# Designing an antibody Fv against a carrier domain-containing protein

Target, a carrier domain-containing protein: MSTIRELLTELTGTSEYAEKLSDDTDLAASGIDSGDLVRLILLVERHTGVEITAQDMEKLSTIADYERFLADRAGSAPQPGSA

Starting Fv, numbered sequentially along each chain: VH: QVQLVQSGAEVKKPGASVKVSCKASGYTFTHYWLHWVRQAPGQGLEWMGNIGINSGRTNYAEKFKNRVTMTRDTSISTAYMELSRLRSDDTAVYYCARLEPLSEAAYWGQGTLVTVSS VL: DIVMTQSPLSLPVTPGEPASISCRSSQNLVFSNGINLLEWYLQKPGQSPQLLIYKASNRASGVPDRFSGSGSGTDFTLKISRVEAEDVGVYYCFQSLELPDTFGQGTKVEIK

All structures and effects on binding here are computed predictions, not measurements.

## The helix ending at target Thr48 and the loop beyond

Problem 1. The starting design is the first template, the running best on which each step builds. Heavy-chain Pro101 and light-chain Leu37 both rest against target His47. What happens with valine in place of Pro101 and glutamine in place of Leu37?

Solution. The calculation rates the pair about level with the template, which stays. The binder shifts: Gln37 hydrogen-bonds to target His47 and the Arg46 backbone, while Val101 only grazes His47. New polar contacts may offset lost packing.

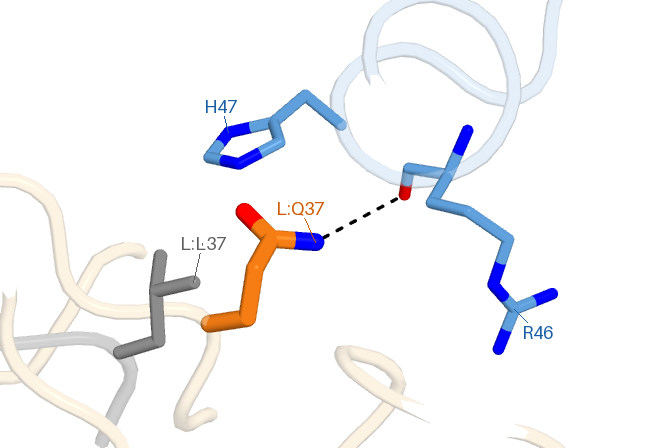
Glutamine (orange) in place of light-chain Leu37 (gray), with target Arg46 and His47 (blue). Each close-up shows one of several predicted models, with close polar atoms joined by dashes; a bond that most other predictions lack is treated as absent in the text.

Problem 2. Heavy-chain Gly52 grazes target Glu51, and the backbone of light-chain Glu98 hydrogen-bonds to target Arg46. How do arginine in place of Gly52 and tyrosine in place of Glu98 fare?

Solution. They are strongly disfavored and dropped. No reliable binding arrangement emerges. Arginine may not fit where glycine sat, though either replacement could be responsible.

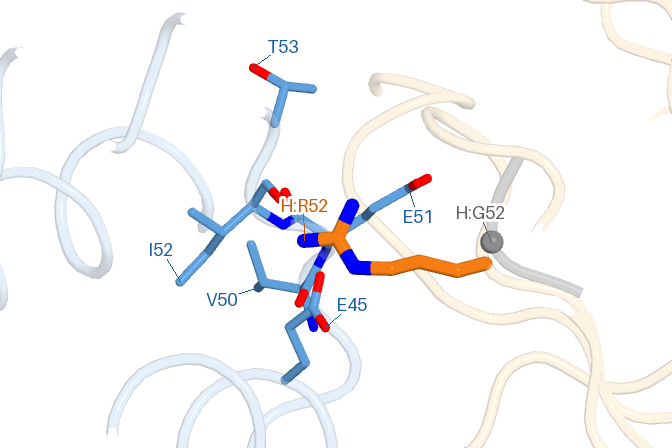
Arginine in place of heavy-chain Gly52, overlaid on the template's pose near target Glu45 and Glu51.

Problem 3. Heavy-chain Tyr32 lies against target Val50 and hydrogen-bonds to the target Arg73 backbone. What does leucine in place of Tyr32 do?

Solution. The calculation disfavors it, so tyrosine stays. Leucine still meets Val50 but loses Arg73, and heavy-chain Arg57 loses its salt bridge to target Glu51. An aromatic ring probably spans this site better than a shorter, branched side chain.

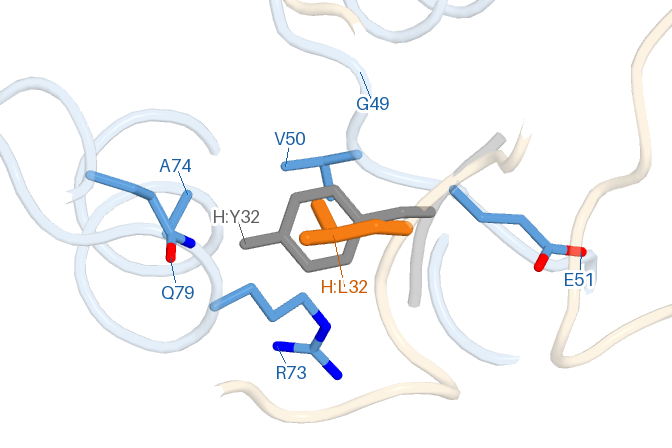
Leucine in place of heavy-chain Tyr32, with target Val50 and Arg73.

Problem 4. Light-chain Val30 has no consistent target contact, and light-chain Leu97 brushes target Arg46 and His47. What follows from glutamine in place of Val30 and tyrosine in place of Leu97?

Solution. The pair is favored and enters the template. Gln30 makes no lasting contact either, while Tyr97 adds only a faint touch on target Glu10. These contacts do not explain the gain.

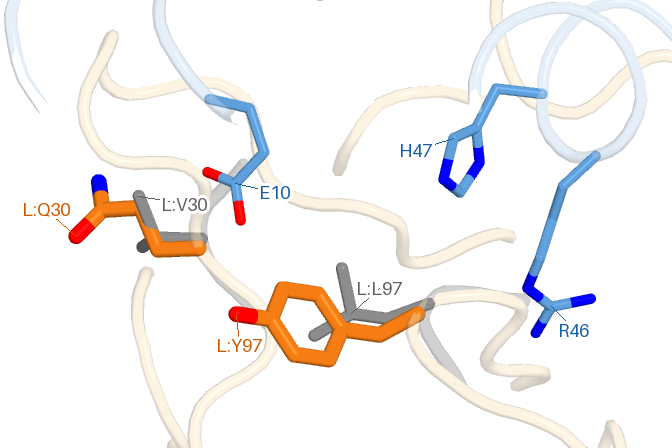
Tyrosine in place of light-chain Leu97 and glutamine in place of light-chain Val30, with target Glu10, Arg46 and His47.

Problem 5. Heavy-chain Tyr32 contacts target Val50 and Arg73, and heavy-chain Glu100 leans on target Thr48. What about phenylalanine in place of Tyr32 and serine in place of Glu100?

Solution. The calculation favors this step, and both replacements carry forward. Phe32 gives up the hydrogen bond but lies against both Val50 and Arg73, while Ser100 hydrogen-bonds to the Thr48 backbone. The ring may matter more than its hydroxyl, and a small donor may suit that backbone, but their contributions cannot be separated.

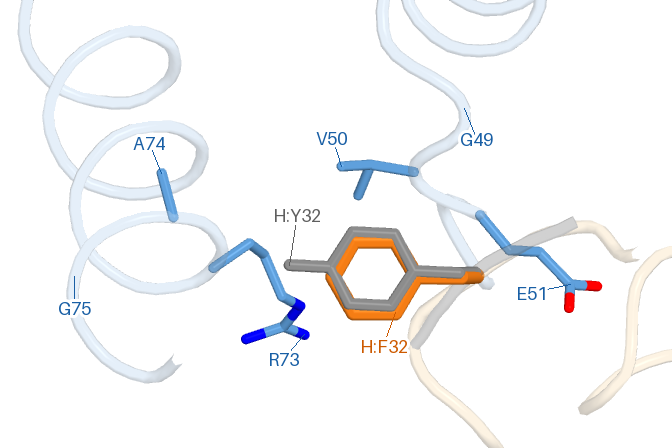
Phenylalanine in place of heavy-chain Tyr32, with target Val50 and Arg73.

Problem 6. Heavy-chain Trp33 lies against target Glu45 and Glu51 and shares a backbone hydrogen bond with Gly49. Heavy-chain Ser100 bonds to target Thr48. How do leucine in place of Trp33 and tyrosine in place of Ser100 compare?

Solution. They are strongly disfavored, and the template stands. Leu33 loses Glu45, Tyr100 meets target Arg46 and Gly49, and the binder moves, breaking the backbone bond between heavy-chain Leu102 and target His47. Losing the broad indole, adding bulk at position 100, or both may unseat the loops.

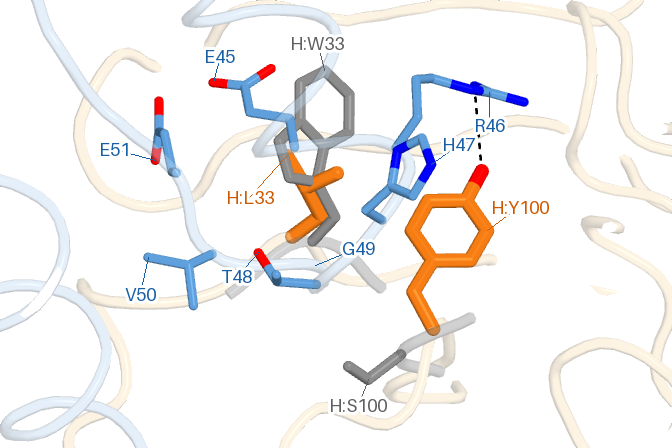
Leucine in place of heavy-chain Trp33 and tyrosine in place of heavy-chain Ser100, with target Glu45 through Glu51.

Problem 7. Heavy-chain Trp33 sits against two target glutamates, and light-chain Tyr97 now hydrogen-bonds to target Glu10 and, through its backbone, Arg46. What comes of arginine in place of Trp33 and leucine in place of Tyr97?

Solution. The calculation strongly disfavors the pair, which is discarded. The complex cannot be placed with confidence. Since the starting design accommodates Leu97, suspicion falls on Arg33: complementary charge may be no substitute for tryptophan's shape.

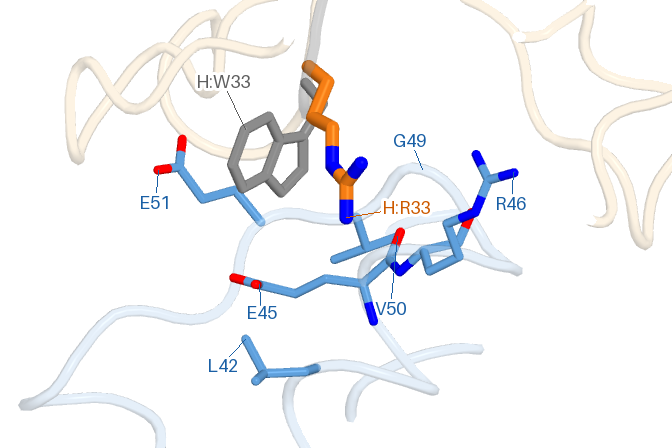
Arginine in place of heavy-chain Trp33, with target Glu45, Gly49 and Glu51.

## The target's first helix and accompanying heavy-chain sites

Problem 8. Light-chain Phe31 nestles among target Leu7, Glu10 and His47. Heavy-chain Asn54 touches target Thr53 and bonds through its backbone to Glu51. What is the effect of tyrosine in place of Phe31 and leucine in place of Asn54?

Solution. This step is disfavored and left behind. Both positions keep their contacts, and Tyr31 adds a hydrogen bond to His47, so the contacts offer no explanation.

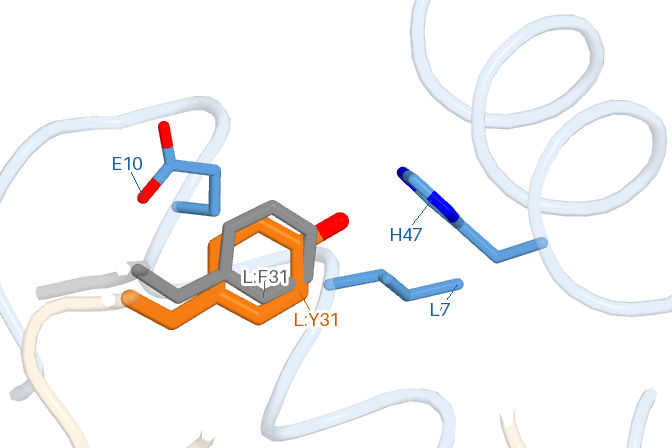
Tyrosine in place of light-chain Phe31, with target Leu7, Glu10 and His47.

Problem 9. Light-chain Ser32 hydrogen-bonds to the target Thr9 backbone and, through its own backbone, to Glu10. Heavy-chain Leu102 rests on target His47, their backbones hydrogen-bonded. How do isoleucine in place of Ser32 and proline in place of Leu102 fare?

Solution. The calculation disfavors them, leaving the template unchanged. Ile32 lies against target Thr9, Glu10 and Gly13. Pro102 meets target Thr48 instead of His47, and heavy-chain Ser100 loses its bond to Thr48. Proline has no backbone NH to donate, a plausible cause.

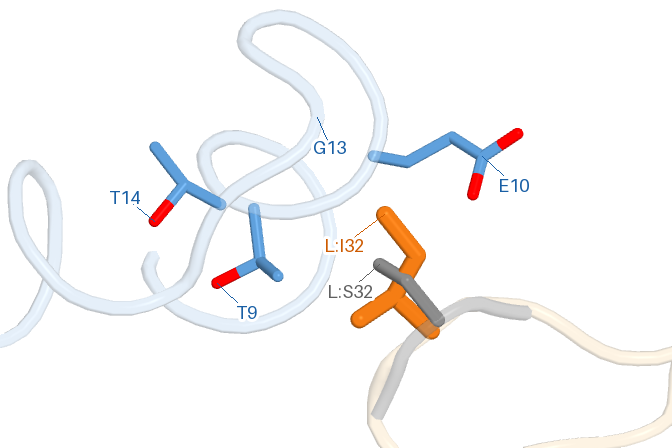
Isoleucine in place of light-chain Ser32, with target Thr9, Glu10 and Gly13.

Problem 10. Light-chain Ser32 still bonds to target Thr9 and Glu10. What does isoleucine in place of Ser32 do alone?

Solution. It is favored and joins the template. Ile32 keeps the backbone bond to Glu10 and covers target Thr9 and Gly13, which probably offer a small nonpolar patch. This points to Pro102 as the liability in the previous step.

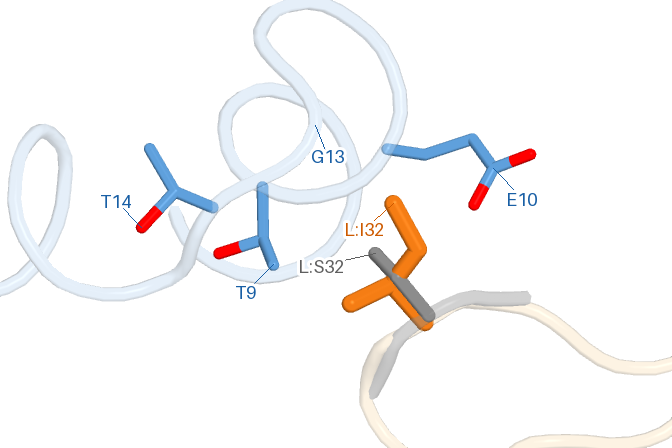
Isoleucine in place of light-chain Ser32, with target Thr9, Glu10, Gly13 and Thr14.

## Around target Arg46, Glu51 and the interface rim

Problem 11. Heavy-chain Gly26 skims target Ala77 and Pro78, while the light-chain Glu98 backbone bonds to target Arg46. What happens with isoleucine in place of Gly26 and proline in place of Glu98?

Solution. Strongly disfavored by the calculation, the pair is dropped. Ile26 only grazes target Ser76, Pro98 loses Arg46, and the binder shifts, giving up backbone bonds to target His47 and Glu10. Removing glycine and introducing proline both restrict the backbone, so either could distort a loop.

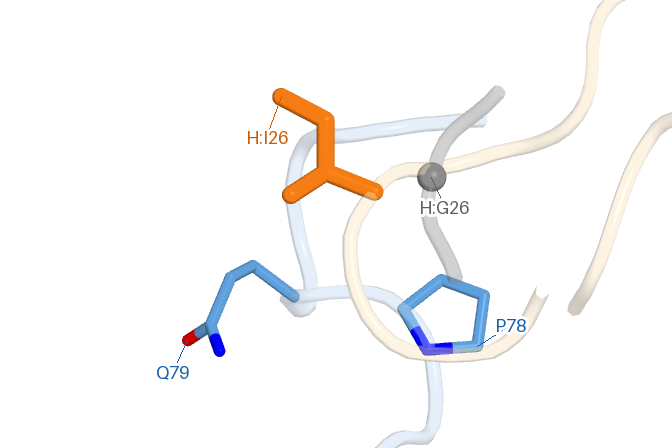
Isoleucine in place of heavy-chain Gly26, with target Pro78 and Gln79.

Problem 12. Heavy-chain Asn54 contacts target Glu51 and Thr53, and light-chain Leu37 meets target His47. What about serine in place of Asn54 and isoleucine in place of Leu37?

Solution. The calculation favors this design, making it the template. Ser54 keeps the backbone bond to Glu51 but releases Thr53, and Ile37 stays on His47. Light-chain Ser96, Glu98 and Leu99 lose their hold on target Arg46, so the contacts do not account for the improvement.

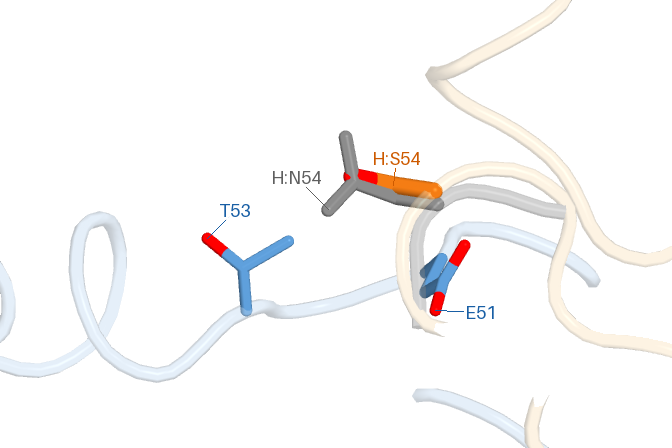
Serine in place of heavy-chain Asn54, with target Glu51 and Thr53.

Problem 13. Heavy-chain Gly52 brushes target Glu51, and heavy-chain Ser100 bonds to the target Thr48 backbone. How do tyrosine in place of Gly52 and lysine in place of Ser100 compare?

Solution. They are strongly disfavored, and neither is kept. No dependable pose is found. Crowding is plausible at either site, as in steps 2 and 6, though neither is enlarged on its own.

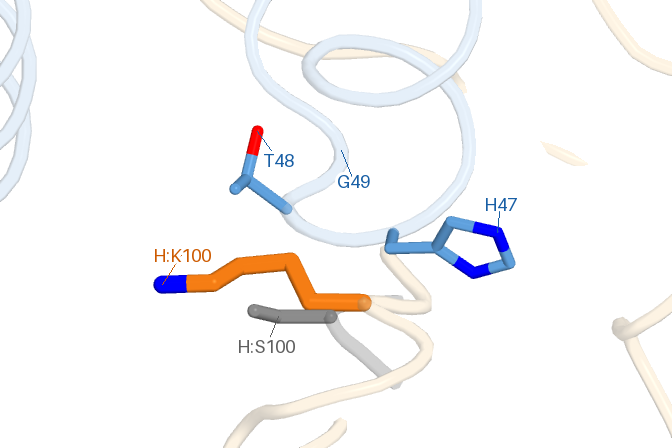
Lysine in place of heavy-chain Ser100, overlaid on the template's pose near target His47, Thr48 and Gly49.

Problem 14. Heavy-chain His31 touches and hydrogen-bonds to target Arg73 and pairs backbones with Glu51. Light-chain Leu99 now just reaches target Arg46. What follows from aspartate in place of both His31 and Leu99?

Solution. The step is neither favored nor disfavored, so the template holds. Asp31 keeps the backbone bond and forms a salt bridge with Arg73, while Asp99 and light-chain Asp101 bridge to Arg46. The cost of stripping water from these charges may cancel their attraction.

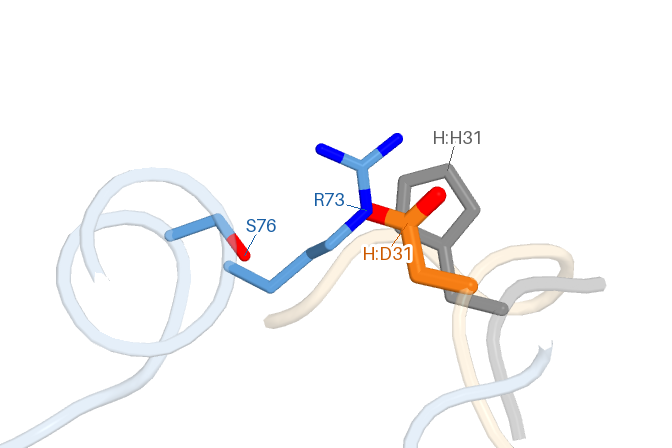
Aspartate in place of heavy-chain His31, with target Arg73 and Ser76.

Problem 15. Light-chain Asn33 rests on target Glu6, and light-chain Leu99 grazes target Arg46. What do lysine in place of Asn33 and tyrosine in place of Leu99 bring?

Solution. The calculation is essentially indifferent, and the template stays. Lys33 trades Glu6 for target Met1, Thr9, Ser15 and a salt bridge with Glu19. Tyr99 settles against Arg46, and its neighbors regain bonds there. These contacts may be too exposed to add much.

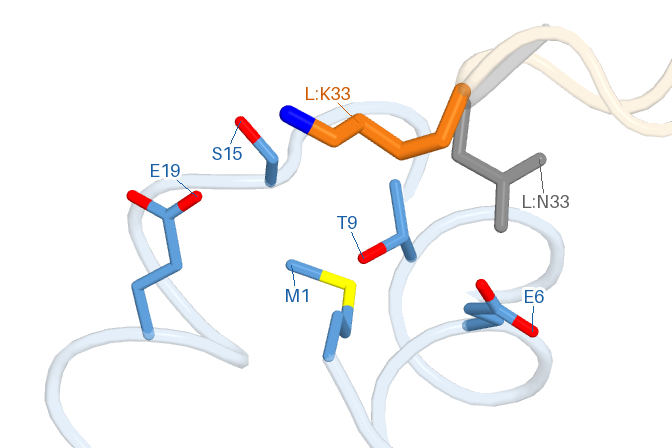
Lysine in place of light-chain Asn33, with target Met1, Glu6, Thr9, Ser15 and Glu19.

## The whole interface

The best design, from step 12, is strongly favored over the start. It carries heavy-chain Phe32, Ser54 and Ser100 with light-chain Gln30, Ile32, Ile37 and Tyr97.

Its sequence: VH: QVQLVQSGAEVKKPGASVKVSCKASGYTFTHFWLHWVRQAPGQGLEWMGNIGISSGRTNYAEKFKNRVTMTRDTSISTAYMELSRLRSDDTAVYYCARLSPLSEAAYWGQGTLVTVSS VL: DIVMTQSPLSLPVTPGEPASISCRSSQNLQFINGINILEWYLQKPGQSPQLLIYKASNRASGVPDRFSGSGSGTDFTLKISRVEAEDVGVYYCFQSYELPDTFGQGTKVEIK

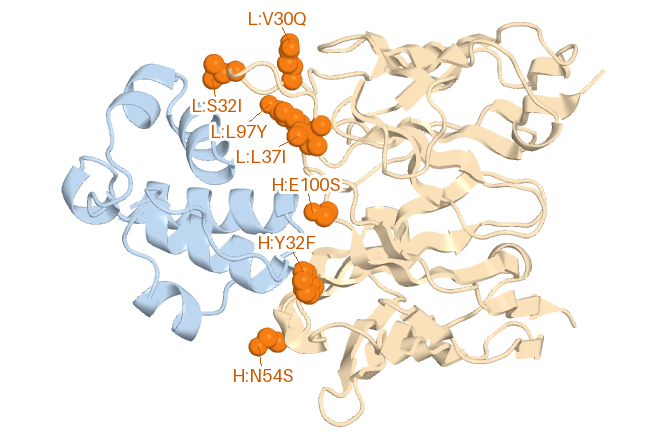
The final complex, with the target pale blue, the binder pale orange and side chains that differ from the start as orange spheres.

The predictions favor a heavy chain that follows target His47 through Glu51 with backbone hydrogen bonds, from positions 31, 33, 53 to 55 and 102. Aromatic rings suit heavy-chain 32, against target Val50 and Arg73, and heavy-chain 33, against target Glu45 and Glu51. Heavy-chain Arg57 pairs with those same glutamates. Small residues appear preferable at heavy-chain 52, 54 and 100, although that evidence comes from paired replacements.

On the light chain, the favored design sets Phe31 and Ile37 against target His47 and bonds Tyr97 to target Glu10. Nonpolar light-chain Ile32, over target Thr9 and Gly13, is the only gain isolated to a single replacement.

The predictions argue against giving up the heavy-chain aromatic rings and, less directly, against bulky replacements for loop glycines or proline where the backbone bonds to the target. Designs with extra salt bridges to target Glu19, Arg46 or Arg73 show no clear gain in predicted binding.